# Reshaping a nanobody against a Solimonas DUF1161 protein

The surface this nanobody covers on its target, a DUF1161 domain-containing protein from Solimonas, has two parts. One is a helix where glutamates stand out among small residues. The other is a neighboring strand that offers leucines, an arginine and backbone groups available for hydrogen bonding.

Target sequence: MRHILLGTVLATMATPALPAKACEELGAEISAKIEAKGIRGYSLRLVPAAQVGDQTVVGSCESGAMKLVYRRQ

Starting nanobody: QVQLQESGGGLVQAGGSLRLSCAASGSISRILAMGWYRQAPGKQRELLASITSSGSTKYADSVKDRFTISRDNAKNTVYLQINSLKPEDTAVYYCNSYILRGNGDINSYWGQGTQVTVSS

A model of the two together, with the target as the first chain:
Amino acid sequence: MRHILLGTVLATMATPALPAKACEELGAEISAKIEAKGIRGYSLRLVPAAQVGDQTVVGSCESGAMKLVYRRQ
Amino acid sequence: QVQLQESGGGLVQAGGSLRLSCAASGSISRILAMGWYRQAPGKQRELLASITSSGSTKYADSVKDRFTISRDNAKNTVYLQINSLKPEDTAVYYCNSYILRGNGDINSYWGQGTQVTVSS
């Protein structure tokens, strides 16, 4: 197994545009699962892990630096 | 606000084909994914196909041989090609989209649906 894959992920996060698409695709995926359960009247939000507080976390990306939080409206 | 408008439904004979379209309009920052669902009377809404902003697609096993999802270059319109139609495909077909708003929220939006009726 090559260690380049781990280093490549870290390098991507440390230089030009981070893989924001991965967090956004996670958000769409989790939203689709929520919709499949028939749940309506919610929103999701990407927040830095330090800003989560007592919000409900439904996903994590950017190696844990970003959290996807769920909110009923 | 965001609006989704489906079109392309109608009455078709078994074995036929339709191409459904869904156009998104309004205050859109970024569309993360678009998808197609259907719901027949008395049944649960079923996810058929989805496509992400990067072009990644997913299909329900029940339709992957016959249905194809695609996006145009404008990225605000999604299509569903539905081939080899059977009477059991009769349903209202809904488009949905997951959209990133300027305030950082990701919200789900739905169209009003388009009826597909397959006669034998």

Every structure and binding outcome described here is predicted by computer, and none is measured. Residues are numbered sequentially along each chain, without an antibody numbering scheme.

At the start, the binder's first two binding loops, CDR1 and CDR2, meet target Glu24 and Glu25 on the helix, while CDR3 spans helix and strand. Each step alters the best design so far, and its substitutions carry forward only if they bring a predicted gain.

## Step 1: Ser54 to Gly and Asn103 to Glu

In the binder, Ser54 of CDR2 hydrogen-bonds to target Glu25, and Asn103 of CDR3 has a backbone hydrogen bond with target Arg45. Replacing them with glycine and glutamate gives a predicted loss. The variant cannot be placed reliably on the target, and either the missing hydroxyl or the added charge could be responsible.

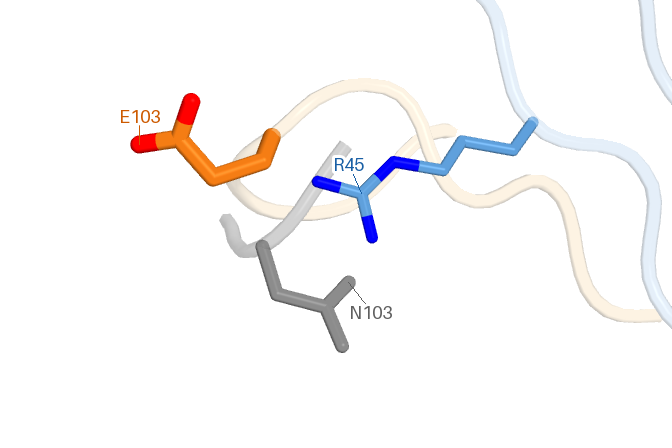
Asn103 to Glu beside target Arg45, with the old side chain in gray, the new one in orange and the target in blue. Here and below, any dashes link polar atoms that lie close in one sampled model; the description keeps to bonds found in a majority of the models.

## Step 2: Asp105 to Glu and Ile106 to Val

Binder Asp105 rests against target Ser43 and forms salt bridges with target Arg45 and Arg71. Its CDR3 neighbor Ile106 touches target Leu44 and pairs with its backbone. Lengthening the first and shortening the second brings a large predicted loss. No dependable complex emerges, which suggests that even conservative changes can upset the fit along the strand.

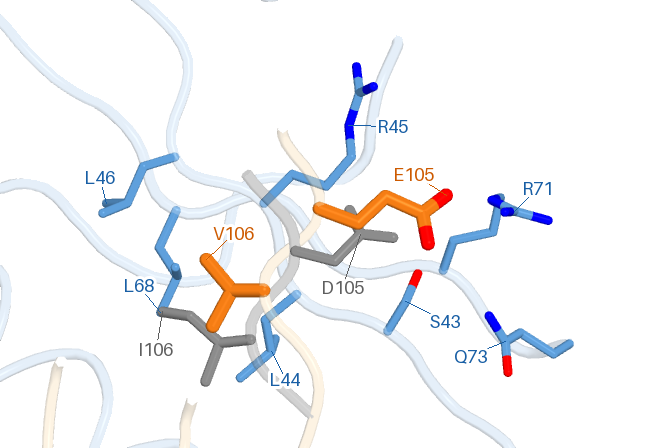
Asp105 to Glu and Ile106 to Val, with target residues including Ser43, Leu44, Arg45 and Arg71.

## Step 3: Asn103 to Tyr

Binder Asn103, with its backbone bond to target Arg45, now changes alone to tyrosine. The result is a predicted loss, and the binder's position becomes uncertain. A backbone contact can still depend on the side chain, perhaps because asparagine supports the loop's shape.

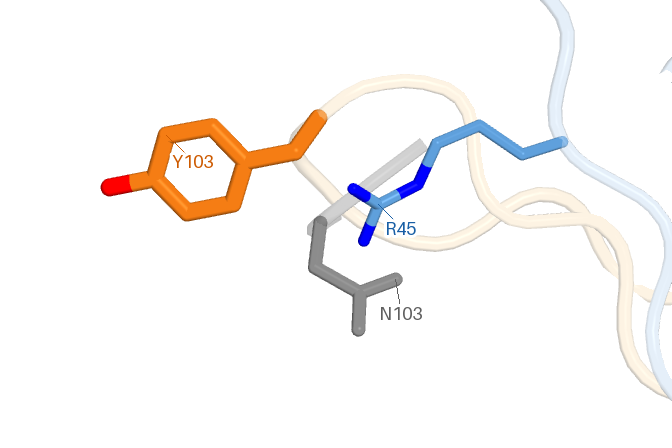
Asn103 to Tyr near target Arg45.

## Step 4: Asp105 to Ile and Ser108 to Thr

Isoleucine replaces the binder aspartate that pairs with target Arg45 and Arg71, and threonine replaces CDR3 Ser108, which hydrogen-bonds to target Glu35. Together they yield a large predicted gain, and both carry forward.

Ile105 lies against target Arg45, while Thr108 touches target Glu35 and hydrogen-bonds to target Tyr42. Binder Gly104 gains a backbone-to-backbone bond with target Leu46, and binder Ile106 shifts its packing from target Leu44 to Gly27. Both new residues branch at the beta carbon, which favors an extended backbone. Better strand pairing may thus outweigh the lost salt bridges, though neither substitution can be credited alone.

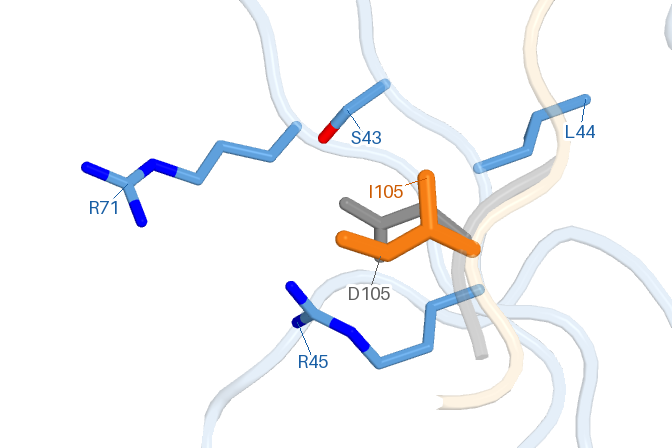
Asp105 to Ile with target Ser43, Leu44, Arg45 and Arg71.

## Step 5: Arg30 to Lys and Thr108 to Lys

Arg30 in CDR1 leans on target Glu24 and forms a salt bridge with it, while binder Thr108 meets target Glu35 and Tyr42. With lysine at both positions, the predicted loss is large and no reliable arrangement is found. Positive charge alone seems insufficient for this acidic helix.

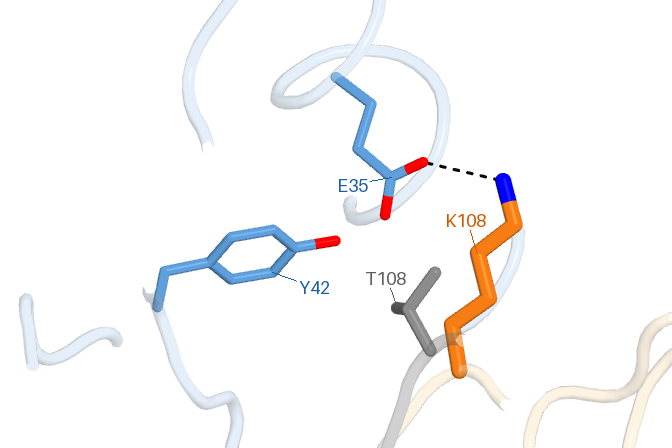
Thr108 to Lys beside target Glu35 and Tyr42.

## Step 6: Arg30 to Ile and Leu100 to Ile

Isoleucine replaces both binder Arg30, the partner of target Glu24, and CDR3 Leu100, which only grazes target Glu24 and Leu46. A large predicted loss follows. Ile100 settles against target Leu46, but Ile30 has no lasting contact, and binder Tyr98 leaves target Ala28. The missing salt bridge is a plausible cause.

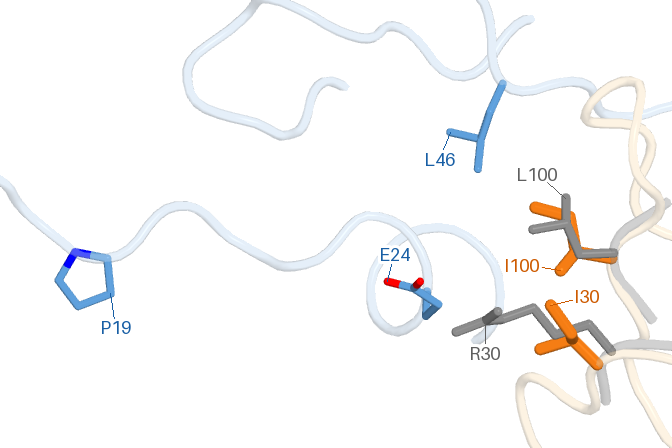
Arg30 to Ile and Leu100 to Ile with target Pro19, Glu24 and Leu46.

## Step 7: Arg30 to Lys and Thr108 to His

Lysine again replaces the binder arginine at target Glu24, and histidine replaces the threonine at target Glu35 and Tyr42. This pair produces a large predicted loss.

His108 hydrogen-bonds to target Ser31 and touches target Tyr42, but Lys30 holds no steady contact. Binder Tyr98 also loses target Ala32, and framework Trp110 loses its hydrogen bond to target Glu35. Lysine may lack arginine's reach, and histidine may disturb its neighbors.

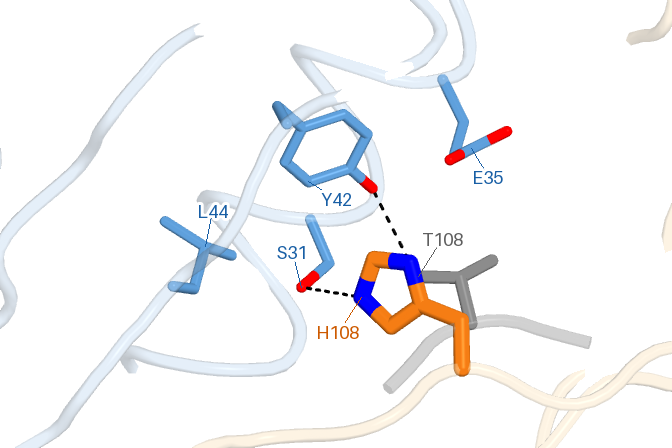
Thr108 to His among target Ser31, Glu35, Tyr42 and Leu44.

## Step 8: Asn96 to His and Ile105 to Glu

In CDR3, Asn96 has no persistent target contact, and Ile105 lies on target Arg45. Changing them to histidine and glutamate causes a large predicted loss, without a trustworthy model of the complex. An acid near arginine looks attractive, but it may support the strand less well than isoleucine. His96 could also alter the loop's base.

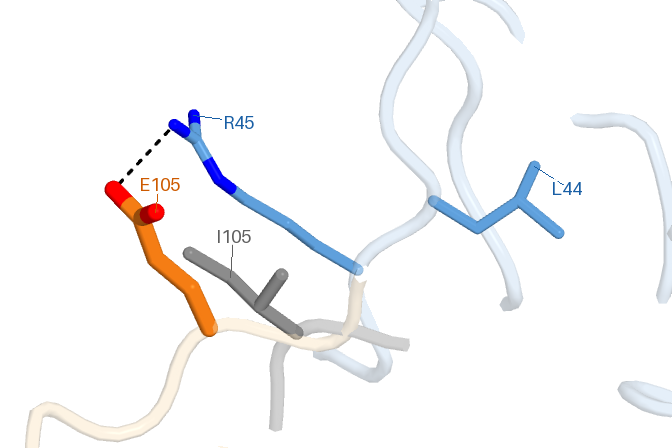
Ile105 to Glu beside target Leu44 and Arg45.

## Step 9: Asn103 to Asp

In the best design so far, binder Asn103 only brushes target Arg45. Aspartate keeps its size and adds a negative charge. The predicted loss is large, and the binder has no clear placement. So faint a contact does not explain this, though an effect on loop conformation might.

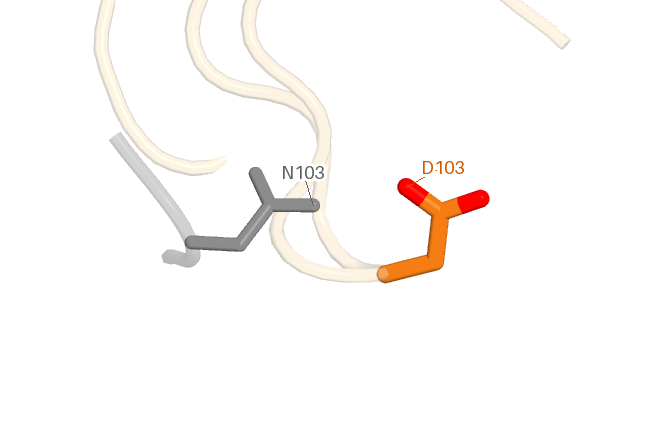
Asn103 to Asp, overlaid on the earlier design's pose, with no target residue near enough to draw.

## Step 10: Thr52 to Ile

Thr52 in CDR2 sits against target Glu25, and isoleucine keeps its branching while removing its hydroxyl. This single substitution gives a large predicted loss. Ile52 makes no stable contact, and although binder Ile106 regains its packing with target Leu44, binder Trp110 loses its bond to target Glu35. The charged Glu25 probably prefers a small polar neighbor.

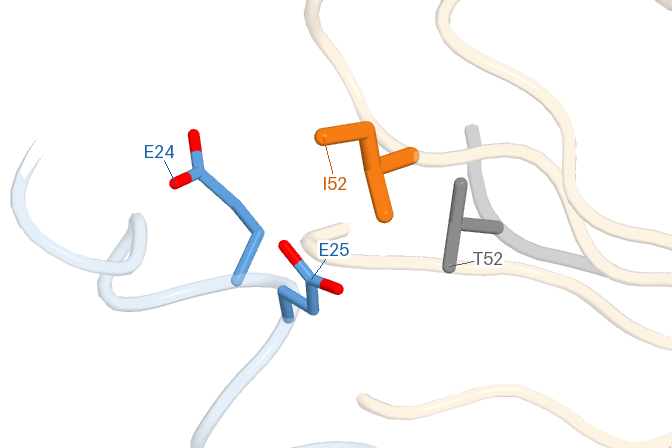
Thr52 to Ile near target Glu24 and Glu25.

## Step 11: Asn103 to Asp and Ile106 to Val

Binder Asn103 skims target Arg45, while binder Ile106 touches target Gly27 and Leu46 and pairs with the backbone of target Leu44. Aspartate and valine here lead to a large predicted loss, leaving the complex unresolved. Asp103 does that by itself, so valine's share is unknown.

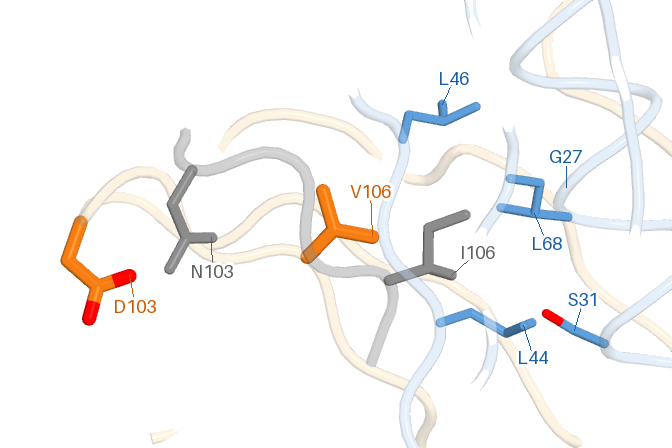
Asn103 to Asp and Ile106 to Val, overlaid on the earlier design's pose, with target Gly27, Ser31, Leu44, Leu46 and Leu68.

## Step 12: Leu32 to Tyr

Leu32 in CDR1 rests on target Glu24. Exchanging it for tyrosine results in a large predicted loss. No credible binding geometry appears, possibly because the ring is too bulky to fit against the helix.

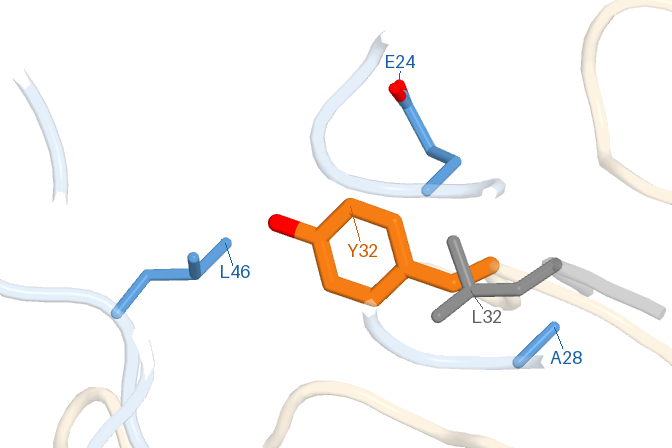
Leu32 to Tyr with target Glu24, Ala28 and Leu46.

## Step 13: Leu32 to Ile

The same binder leucine at target Glu24 now becomes its isomer, isoleucine. This brings a predicted gain and is kept. Ile32 retains that contact and reaches target Ala28, which binder Tyr98 gives up. Branching closer to the backbone seems to suit this flat part of the helix.

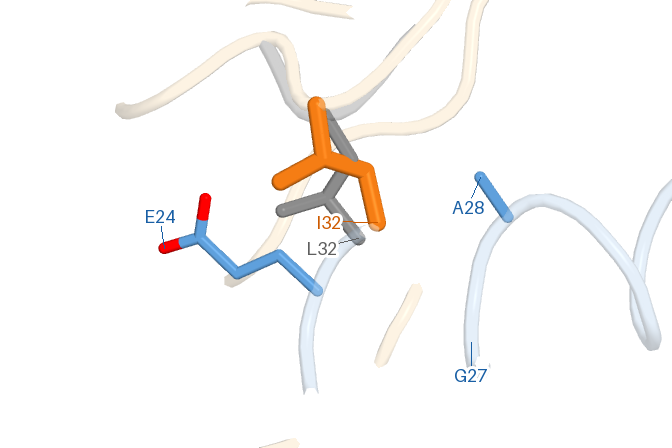
Leu32 to Ile with target Glu24, Gly27 and Ala28.

## Step 14: Tyr98 to Ser and Thr108 to Lys

Tyr98 in CDR3 covers target Ser31, Ala32 and Glu35, and binder Thr108 touches that same glutamate. Substituting serine and lysine gives a predicted loss.

Lys108 contacts target Glu35 and hydrogen-bonds to target Tyr42, and binder Ala33 reaches target Ala28. However, Ser98 scarcely meets target Ser31, and binder Trp110 loses its bond to Glu35. The new contacts apparently fail to repay those lost.

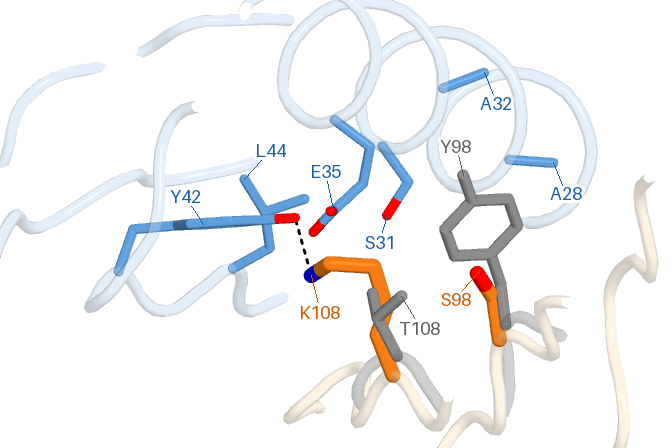
Tyr98 to Ser and Thr108 to Lys, with target residues including Ser31, Ala32, Glu35 and Tyr42.

## Step 15: Ser56 to Thr and Tyr98 to His

Ser56 in CDR2, at the fringe of target Glu25, becomes threonine. Binder Tyr98, over target Ser31, Ala32 and Glu35, becomes histidine. The outcome is a predicted gain, so both stay.

Thr56 hydrogen-bonds to target Glu25, and His98 keeps the contact with target Ser31. Binder Ile32 moves from target Ala28 to Gly27, binder Ala33 takes up Ala28, and binder Ser54 meets target Lys21. A salt bridge between binder Lys58 and target Glu29 disappears. The benefit may come from the new hydrogen bond, from a smaller ring letting the loops settle, or from both.

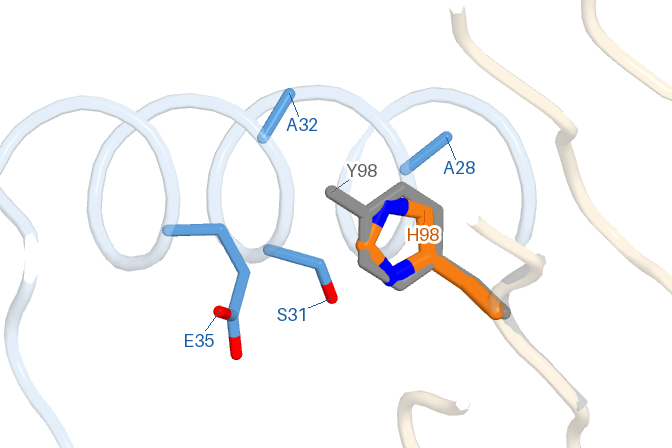
Tyr98 to His with target Ala28, Ser31, Ala32 and Glu35.

## Step 16: Ser54 to Asp and Leu100 to His

Binder Ser54 touches target Lys21 and hydrogen-bonds to target Glu25, while binder Leu100 lightly contacts target Leu46. Aspartate and histidine in their places bring a large predicted loss and no reliable complex. Repulsion between Asp54 and target Glu25 is a likely factor, though His100 may contribute.

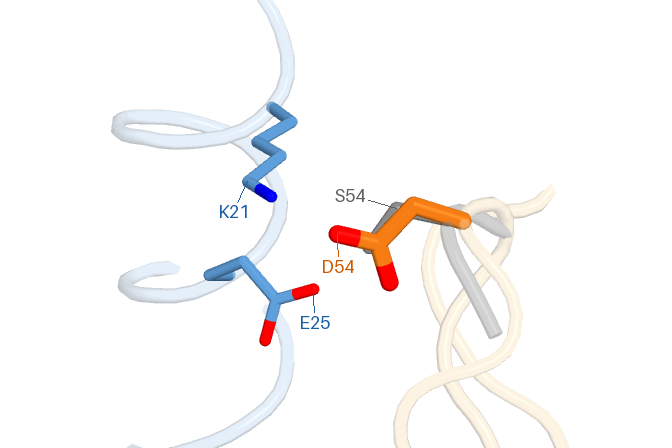
Ser54 to Asp, overlaid on the earlier design's pose, with target Lys21 and Glu25.

## Step 17: Thr56 to Ser and Thr108 to Ser

Binder Thr56, bonded to target Glu25, and binder Thr108, against target Glu35, both return to serine. Removing these methyl groups causes a large predicted loss.

Ser108 hydrogen-bonds to target Glu35, but Ser56 loses its hold. Binder His98 and Leu100 gain helix contacts, while binder Arg30, Ile32 and Ala33 lose packing there. One or both threonines may help seat the binder so that CDR1 lies close.

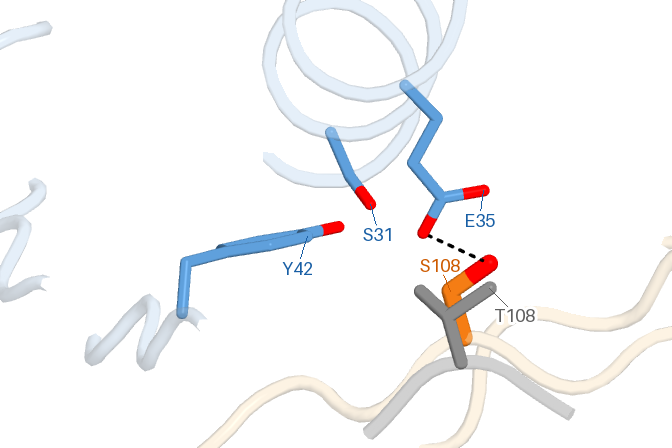
Thr108 to Ser with target Ser31, Glu35 and Tyr42.

## Step 18: Thr108 to Val

Binder Thr108, resting on target Glu35, trades its hydroxyl for a methyl group. Predicted binding is essentially unchanged, and threonine stays.

Val108 keeps the same contact. Elsewhere, gains such as the salt bridge from binder Lys58 to target Glu29 accompany lost packing by binder Arg30, Ile32 and Tyr37. Compact, branched shape appears to matter more at position 108 than the hydroxyl.

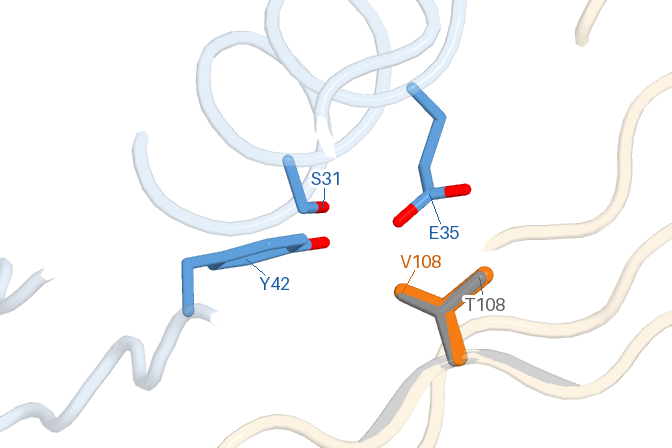
Thr108 to Val with target Ser31, Glu35 and Tyr42.

## The resulting design

The best design overall comes from step 15 and shows a large predicted gain over the start, with a confidently modelled interface. It carries Leu32 to Ile, Ser56 to Thr, Tyr98 to His, Asp105 to Ile and Ser108 to Thr.

Final sequence: QVQLQESGGGLVQAGGSLRLSCAASGSISRIIAMGWYRQAPGKQRELLASITSSGTTKYADSVKDRFTISRDNAKNTVYLQINSLKPEDTAVYYCNSHILRGNGIINTYWGQGTQVTVSS

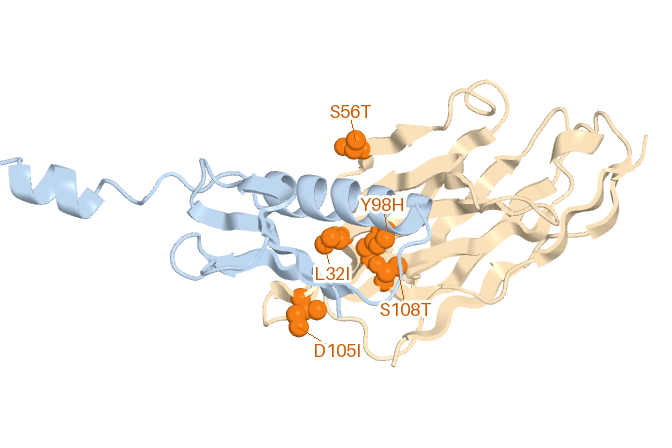
The whole final complex, with the target in pale blue, the binder in pale orange and the side chains that differ from the start as orange spheres.

## What this target wants from a binder

Around target Glu24 and Glu25, the predictions favor small hydroxyl-bearing side chains, supplied by binder Thr52, Ser53, Ser54 and Thr56, together with a salt bridge from binder Arg30. The flat patch at target Gly27 and Ala28 suits the compact, nonpolar Ile32 and Ala33 of the binder. Farther along, binder His98 meets target Ser31, while binder Tyr37, Trp110 and a threonine or valine at 108 surround target Glu35.

Along the strand, the models favor backbone pairing of binder Gly104 and Ile106 with target Leu46 and Leu44, with binder Ile105 lying against target Arg45.

The clearest things to avoid in the binder, each a predicted loss by itself, are tyrosine at 32, isoleucine at 52, and aspartate or tyrosine in place of Asn103. Replacing Arg30, shortening Ile106, placing an acid at 54 or 105, and putting lysine or histidine at 108 also look unfavorable, although that evidence comes only from paired substitutions.